Designing an antibody Fv against a bacterial DUF296 domain-containing protein

The binder covers a patch of loops and strands on a bacterial DUF296 domain-containing protein, where aromatic side chains lie among acidic groups and lysines. All structures and binding effects described here are predicted by computer, and none has been measured in a laboratory.

Target sequence: MKYELTSMEKNIIICRLDKEDEIISSLKEIVKKQSIYGGFFYGIGAVKDIVLSYYDLNSKQYIDKEFNGEYEIVSLLGNISYVYASDEVIIHAHMAISDSNCVVYGGHLKKAVVSVTCELAIITVNDKLERVFNQDIGLYLLKP

Starting design: VH: DVQLQESGPSLVKPSQTLSLTCSVTGDIFRFGYWSWIRKFPGNRLEYMGFVNYKEEISYNPSLKSRISITRDTSKNQYYLDLNSVTTEDTATYYCANDGLKYWGQGTLVTVSA VL: DIVLTQSPATLSVTPGNSVSLSCRASQSVLYRLHWYQQKSHESPRLLIKYATESISGIPSRFSGSGSGTDFTLSINSVETEDFGMYFCQQGLLLPFTFGGGTKLEIK

Backbone model:
């Protein structure tokens, strides 16, 4: 896995992920190295080996769909937060991808490997964003 | 790395308030959670509660209104007050930080007439 | 409160053999289960966090597995320094709770 941080300016970090970098694990590594305790991010690029998910509230489980082949990142959006009373970081991301016919698929991002490049901006906050477990929903919800 | 040390009396009489101090040194985390845990005779651990960087508190319901956890950031100290103690509060008391990764050495407090 | 039940209460083992310690939760704690070692006259020492994650400075012979309600701490080739108490702790719902412990002792 390889990535490069190029600058930090007014709580903005510009990142380039390289071919074969996995997006979620790469973001967790950047968060650790840059001591990020809260923020939002967006990015564009190209990916392969993609798993997008949909949260089924009735079963309280994610339904996974795998995408084989290479896709454009039309939209990568997410945030960085921590579990309340814990040191665990949560990267919450949604991704829209398109195929060679510009057909778009989207969902909760579980996994995606960079196939060419992924260019990210991370907007950090000067505080810690936290999430609290909601037992009725079965997820950690943001506590602003 | 951070270092924690408990201090306070080793003997407290029933019905009094048990008051302990946790002194923290080293690389003090600005978004920290500072917890108190106690270990009873017989090796039972009980999570008592925390105070965090926003002064938010969470107390074990088993301790109800008897417990107070406070902090003084100017001294890097965190305090436990446990009111109306009985012999059942005899335990080794620990302070801990950062998801219970860093623990103090523990201090044995005996509640006895 | 979420009750954590550890078994066995005591486990006697000859150094060099491998062991597994069990922790069962009264309801799902997802992967929010942590393991601690406590030797006589010492503070608890974090061994494994989030069910399976290793901790820097902890020997690789310690590993964790499981999710939901059933969790296991494995110690491959037990060493004499490993004898002591082992506790699990859930970090999903407040108040956090600990298991009753497993004593690992020399056979």
């Amino acid at each position: 896995m390889k990535y490069e941080l190029t600058s930090m300016e007014k709580n903005i970090i510009i990142c380039r992920l390289d071919k074969e970098d996995e997006i979620i694990s790469s973001l967790k590594e950047i968060v650790k190295k840059q001591s990020i305790y809260g923020g939002f991010f967006y990015g564009i690029g190209a990916v392969k080996d993609i798993v997008l998910s949909y949260y089924d509230l009735n079963s309280k489980q994610y339904i996974d769909k795998e995408f084989n082949g290479e896709y454009e990142i039309v939209s990568l959006l997410g945030n960085i937060s921590y579990v309340y009373a814990s040191d665990e970081v949560i990267i919450h991301a949604h991704m829209a991808i398109s195929d060679s016919n510009c057909v778009v698929y989207g969902g909760h991002l579980k996994k995606a490997v960079v196939s060419v490049t992924c260019e990210l901006a991370i907007i950090t906050v000067n505080d810690k964003l936290e999430r609290v477990f909601n037992q009725d929903i079965g997820l950690y919800l943001l506590k602003p | 790395d951070v270092q924690l040390q408990e201090s306070g009396p080793s003997l407290v009489k029933p019905s009094q308030t048990l008051s302990l101090t946790c002194s923290v040194t080293g690389d003090i985390f600005r978004f920290g959670y500072w917890s108190w845990i106690r270990k009873f005779p017989g090796n039972r651990l009980e999570y008592m509660g925390f105070v965090n960087y926003k002064e938010e508190i969470s107390y074990n319901p088993s301790l109800k209104s008897r417990i107070s956890i406070t902090r003084d950031t100017s001294k890097n100290q965190y305090y436990l007050d446990l009111n109306s103690v009985t012999t059942e509060d005899t335990a080794t008391y620990y302070c801990a930080n950062d998801g219970l990764k860093y623990w103090g050495q523990g201090t044995l407090v005996t509640v006895s007439a | 409160d979420i009750v954590l039940t550890q078994s066995p209460a005591t486990l006697s083992v000859t150094p060099g053999n491998s062991v597994s310690l069990s922790c069962r939760a009264s309801q799902s704690v997802l992967y929010r289960l942590h393991w601690y070692q406590q030797k006589s006259h010492e503070s608890p020492r974090l061994l494994i966090k989030y069910a399976t994650e290793s901790i820097s400075g902890i020997p690789s012979r310690f590993s964790g597995s499981g999710s939901g309600t059933d969790f296991t701490l494995s110690i491959n080739s037990v060493e004499t320094e490993d004898f002591g108490m082992y506790f699990c702790q859930q970090g999903l719902l407040l108040p956090f709770t600990f298991g009753g412990g497993t004593k690992l002792e020399i056979k």

Binder residues are marked HC (heavy chain) or LC (light chain), and unmarked residues belong to the target. Numbering runs sequentially along each chain. At the outset, the HC meets target Y37, Y84, A85, D127, K128, E130 and K143, while the LC meets the loop around D87, along with F133 and Y140. Each trial is made from, and compared with, the working design, the best one so far.

Trial 1. Problem: HC G99, in CDR-H3, has no steady contact with the target. What does HC G99P do? Solution: It outperforms the starting design in silico and is carried forward. The proline packs against A85, and LC L93 gains contact with Q135, although HC Y33 stops packing against E130. Proline probably helps by supplying nonpolar surface and stiffening the loop.

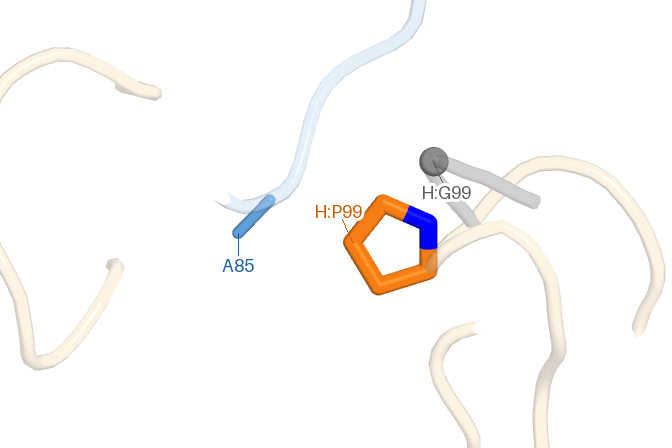
HC G99P near target A85, with the old side chain gray, the new one orange and target residues blue. Here and below, any dashes link polar atoms that lie close in one sampled model; the description keeps to bonds found in a majority of the models.

Trial 2. Problem: HC Y53 packs against K128 and E130 and hydrogen-bonds to E130. LC R32 forms a salt bridge with E88 and both hydrogen-bonds to and rests against Y140. How do HC Y53D and LC R32L fare together? Solution: The pair underperforms in silico and is dropped. The leucine keeps only the Y140 packing, while the aspartate loses the tyrosine's contacts and sits near the like charge of D127. Repulsion is plausible, but the two mutations' effects cannot be separated.

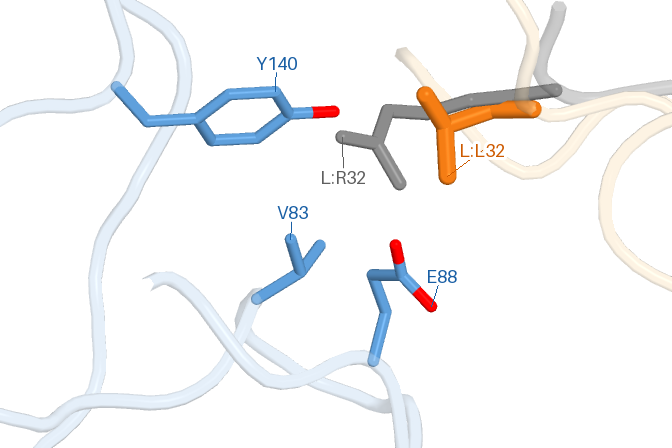
LC R32L with target V83, E88 and Y140.

Trial 3. Problem: HC F31 lies against Y37, D127 and K128, while HC N52 only grazes Y84. What follows from HC F31R with HC N52M? Solution: This variant underperforms by a wide margin in silico and is discarded. No reliable binding arrangement is predicted, so new contacts cannot be assigned. Arginine may be a poor substitute for a flat ring beside K128, though the methionine could also contribute.

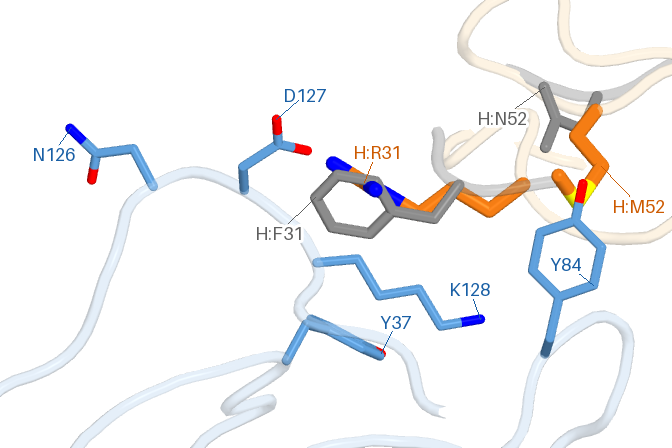
HC F31R and HC N52M overlaid on the earlier pose, near target Y37, Y84, D127 and K128.

Trial 4. Problem: HC Y33, in CDR-H1, packs against Y84 and A85 and hydrogen-bonds to E130. How does HC Y33L compare? Solution: It greatly underperforms in silico and is not kept. The binder's placement becomes uncertain. Leucine is hydrophobic but lacks both the ring and the hydroxyl, and either loss may matter.

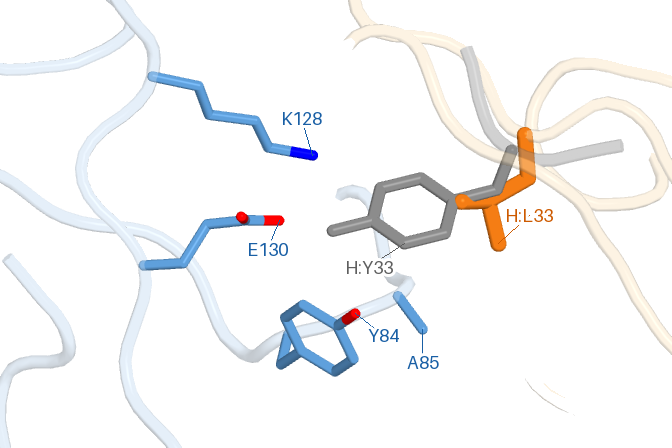
HC Y33L with target Y84, A85, K128 and E130.

Trial 5. Problem: HC F31E, on its own, replaces the ring that touches Y37, D127 and K128. What is the effect? Solution: In silico it underperforms severely, so the phenylalanine stays. No dependable complex emerges. Glutamate could in principle pair with K128, but it would also neighbor D127 and give up the aromatic packing that this site seems to need.

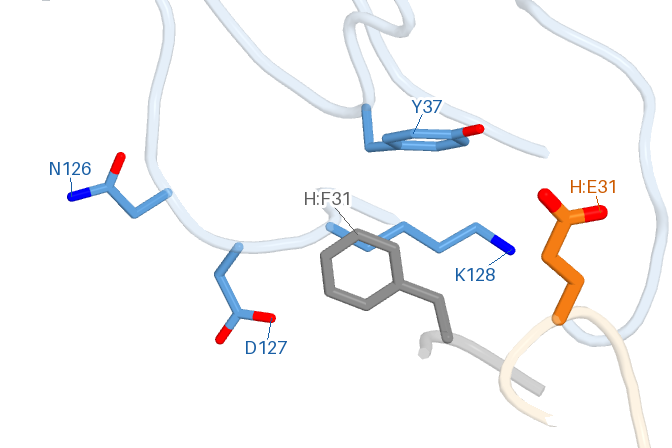
HC F31E overlaid on the earlier pose, near target Y37, D127 and K128.

Trial 6. Problem: HC Y53, in CDR-H2, contacts K128 and donates a hydrogen bond to E130. What happens with HC Y53E? Solution: The variant heavily underperforms in silico and is set aside, with no trustworthy pose to inspect. As with aspartate earlier, an acid probably suits this spot poorly because D127 and E130 are close and the ring is gone.

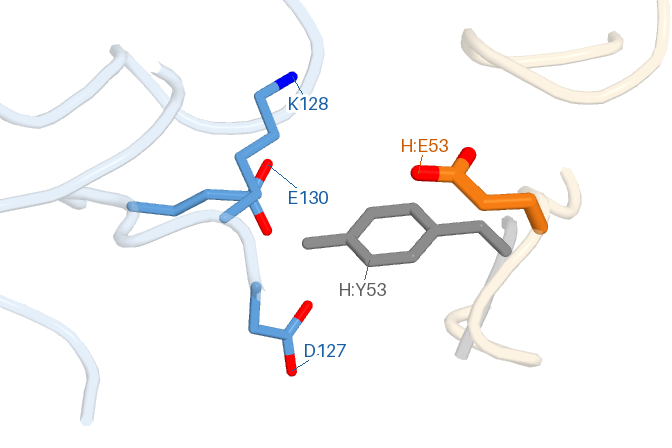
HC Y53E overlaid on the earlier pose, near target D127, K128 and E130.

Trial 7. Problem: HC Y33M puts a flexible, nonpolar chain where tyrosine meets Y84, A85 and E130. How does it fare? Solution: It too underperforms badly in silico and is dropped. The model cannot place the binder with confidence. Flexibility apparently does not make up for the ring and its hydrogen bond.

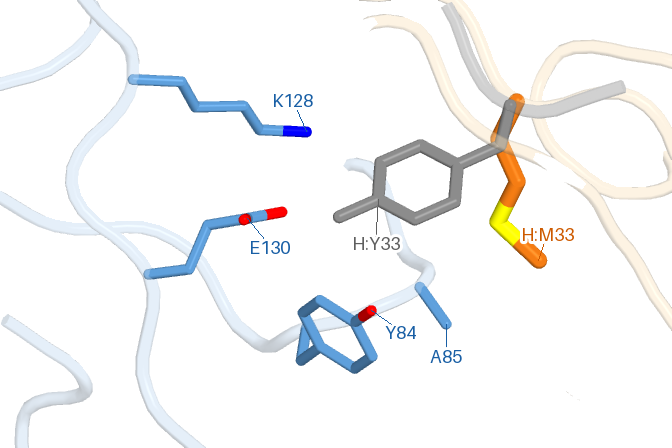
HC Y33M with target Y84, A85, K128 and E130.

Trial 8. Problem: LC R32, in CDR-L1, pairs with E88 and contacts Y140. What does reversing its charge with LC R32D do? Solution: It roughly matches the working design in silico and is not adopted. The aspartate still hydrogen-bonds to Y140, and HC K101 gains a salt bridge with D87. The bridge to E88 therefore looks dispensable, or its loss is offset elsewhere.

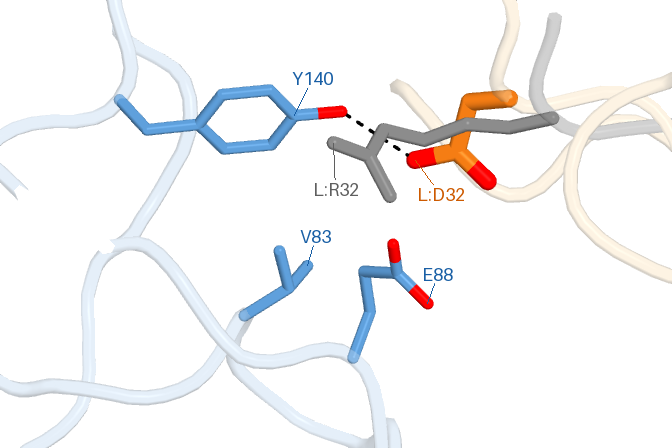
LC R32D with target V83, E88 and Y140.

Trial 9. Problem: HC Y33Q offers an amide in place of the tyrosine that packs against Y84 and A85 and bonds to E130. What results? Solution: A large loss follows, as it underperforms in silico with no credible pose, and the tyrosine is retained. Polar and nonpolar replacements have now fared alike, suggesting that the site needs the ring, perhaps together with its precisely placed hydroxyl.

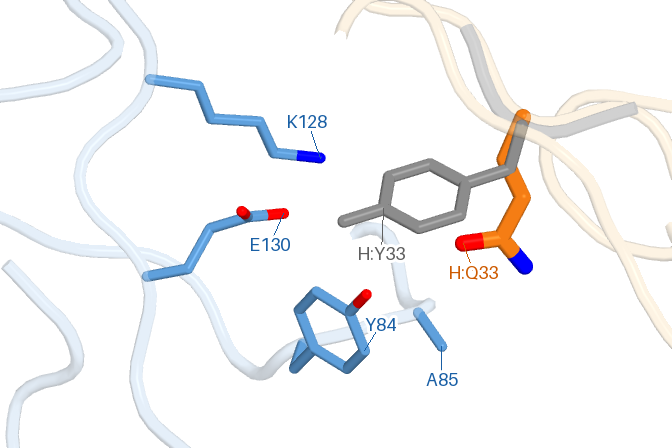
HC Y33Q with target Y84, A85, K128 and E130.

Trial 10. Problem: HC F29, in CDR-H1, rests against Y37. How does HC F29I compare? Solution: It underperforms in silico and is rejected. Isoleucine makes no lasting target contact, probably because its shorter, branched side chain cannot reach Y37 as the ring does.

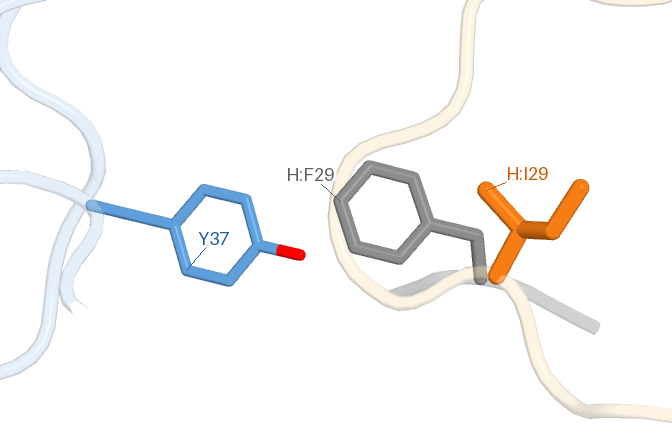
HC F29I with target Y37.

Trial 11. Problem: LC Y31, in CDR-L1, packs against E88 and hydrogen-bonds to it. What does LC Y31K change? Solution: The two designs perform about equally in silico, so the tyrosine remains. Despite its opposite charge, the lysine forms no steady contact with E88 or any other target residue. This position seems to contribute little.

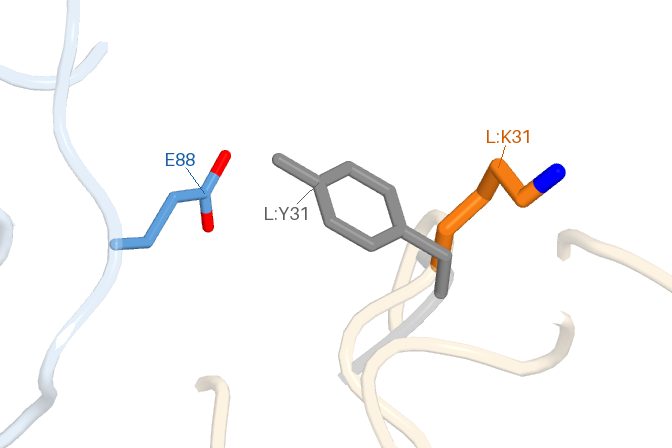
LC Y31K with target E88.

Trial 12. Problem: HC F50, in CDR-H2, packs against Y84 and A85, while LC I55, in CDR-L2, has no steady target contact. How do HC F50L and LC I55L fare together? Solution: They outperform the working design in silico, and both are carried forward. HC L50 only brushes Y84 and A85, and LC L55 still makes no steady contact. HC N52 replaces HC E56 as hydrogen-bond partner to Y84, HC K54 pairs with D127, and LC Y50 bonds to S86. A smaller side chain may let its neighbors settle, but neither mutation can be credited alone.

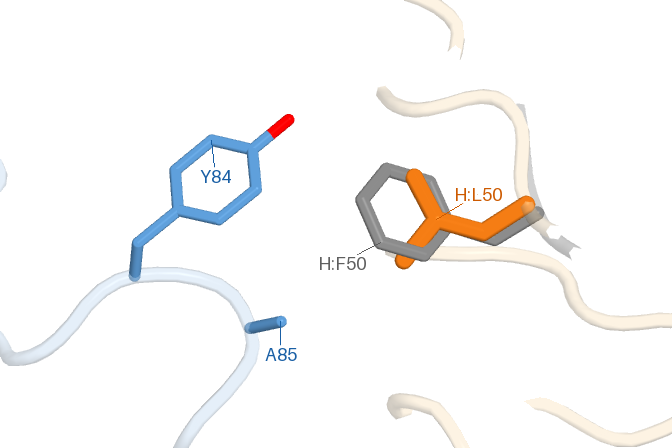
HC F50L with target Y84 and A85.

Trial 13. Problem: LC R32 now packs against V83 and Y140, while keeping its salt bridge with E88 and hydrogen bond to Y140. What does LC R32M do? Solution: The variant outperforms in silico and becomes the working design. Methionine retains only the V83 packing, and HC E56 no longer sits close to the like-charged E130. An uncharged chain may suit V83, though aspartate's earlier neutral result suggests that this position is fairly tolerant.

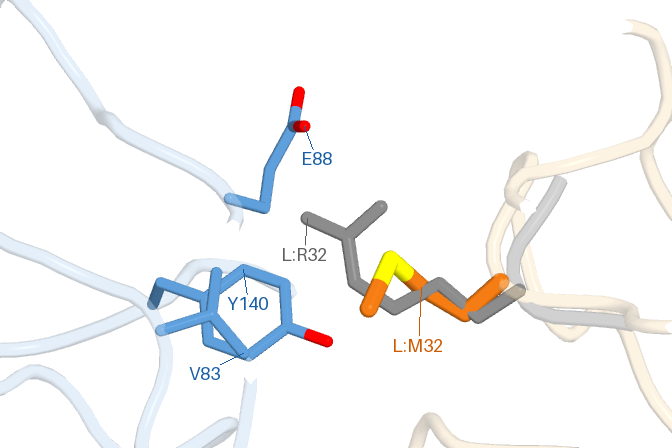
LC R32M with target V83, E88 and Y140.

Trial 14. Problem: LC L94, in CDR-L3, packs against Y84. What is the effect of LC L94F? Solution: Phenylalanine underperforms leucine in silico and is not kept. It makes no steady target contact. HC N52 loses its bond to Y84, and HC Y53 shifts from E130 toward D127 and the K128 backbone. The larger ring may fit poorly and nudge the whole interface.

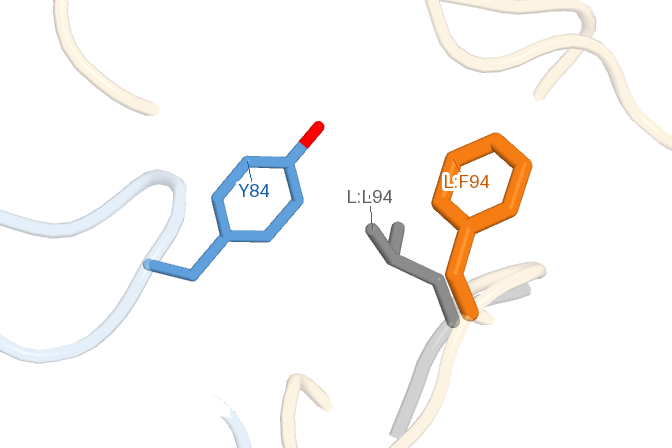
LC L94F with target Y84.

Trial 15. Problem: HC F31 packs against Y37, D127 and K128, and HC K54 forms a salt bridge with D127. What follows from HC F31W with HC K54Y? Solution: In silico the pair underperforms drastically and is discarded. No convincing binding mode is found. Tryptophan may be too bulky, and tyrosine cannot form the salt bridge, but the responsibility could lie with either or both.

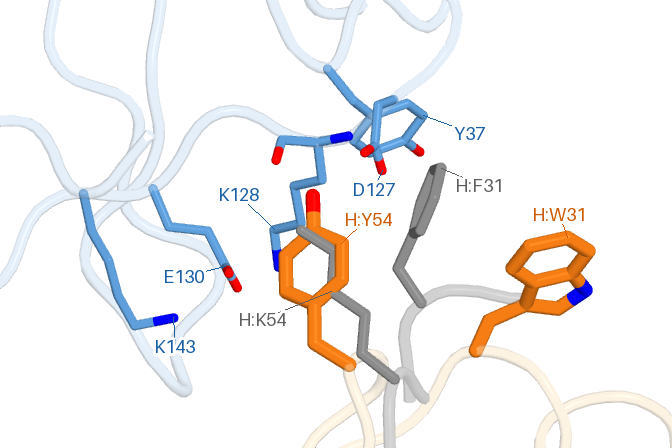
HC F31W and HC K54Y overlaid on the earlier pose, near target Y37, D127, K128 and E130.

Trial 16. Problem: LC Y50, in CDR-L2, hydrogen-bonds to S86, D87 and the backbone of D87 and E88, and packs against E88. How does LC Y50H compare? Solution: It underperforms in silico, so tyrosine stays. Histidine bonds to and packs against E88 alone, and LC E53 comes near that residue's like charge. The shorter side chain probably cannot span the loop.

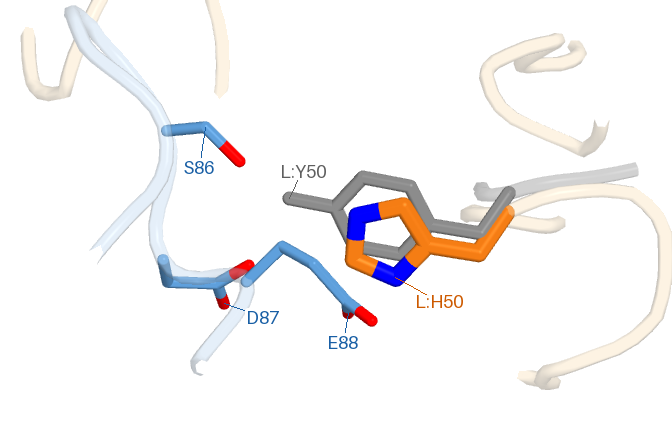
LC Y50H with target S86, D87 and E88.

Trial 17. Problem: HC L50 lightly touches Y84 and A85, and HC P99 packs against A85. What happens with HC L50F and HC P99I together? Solution: The combination underperforms in silico and is dropped. The phenylalanine packs against Y84 and A85, and the isoleucine against A85 and S86. However, HC E56 retakes Y84 from HC N52 and again approaches E130. That repulsion or the loss of proline's rigidity may outweigh the added packing, though neither mutation is tested alone.

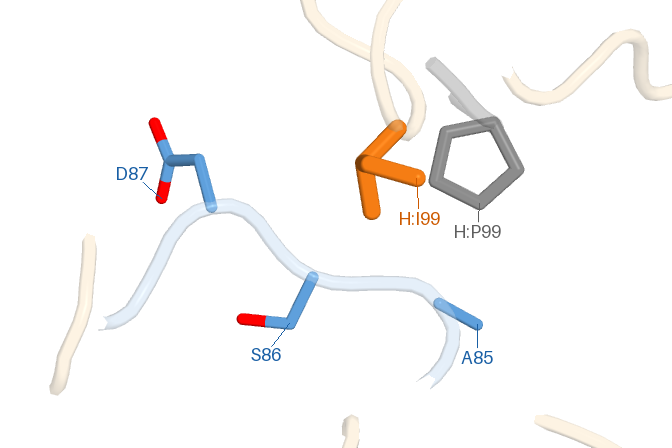
HC P99I with target A85, S86 and D87.

The best design overall comes from trial 13 and carries HC F50L, HC G99P, LC R32M and LC I55L. It far outperforms the starting design in silico, although its predicted interface is only moderately confident.

Final design: VH: DVQLQESGPSLVKPSQTLSLTCSVTGDIFRFGYWSWIRKFPGNRLEYMGLVNYKEEISYNPSLKSRISITRDTSKNQYYLDLNSVTTEDTATYYCANDPLKYWGQGTLVTVSA VL: DIVLTQSPATLSVTPGNSVSLSCRASQSVLYMLHWYQQKSHESPRLLIKYATESLSGIPSRFSGSGSGTDFTLSINSVETEDFGMYFCQQGLLLPFTFGGGTKLEIK

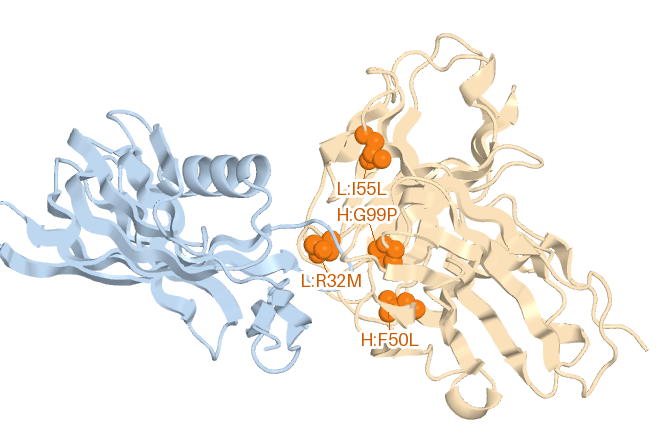
The whole final complex, with the target pale blue, the binder pale orange and side chains that differ from the start as orange spheres.

For this target, the predictions favor a set of aromatic anchors: HC F29 and HC F31 against Y37, HC Y33 against Y84 and A85, HC Y33 and HC Y53 bonding to E130, and LC Y50 along the loop from S86 to E88. They also favor compact nonpolar residues near Y84 and A85, namely proline at HC 99, leucine at LC 94 and, less certainly, leucine at HC 50. Methionine at LC 32 suits V83, while LC L92 and LC L93 cover F133. Salt bridges from HC K54 to D127, HC E56 to K143 and LC K49 to D87 complete the modelled interface, but none is tested in isolation.

The predictions argue against acids at HC 31 or HC 53, nonaromatic replacements for HC Y33, shorter side chains at HC 29 or LC 50, and a bulky ring at LC 94. Pairing a positive charge with E88 appears unnecessary.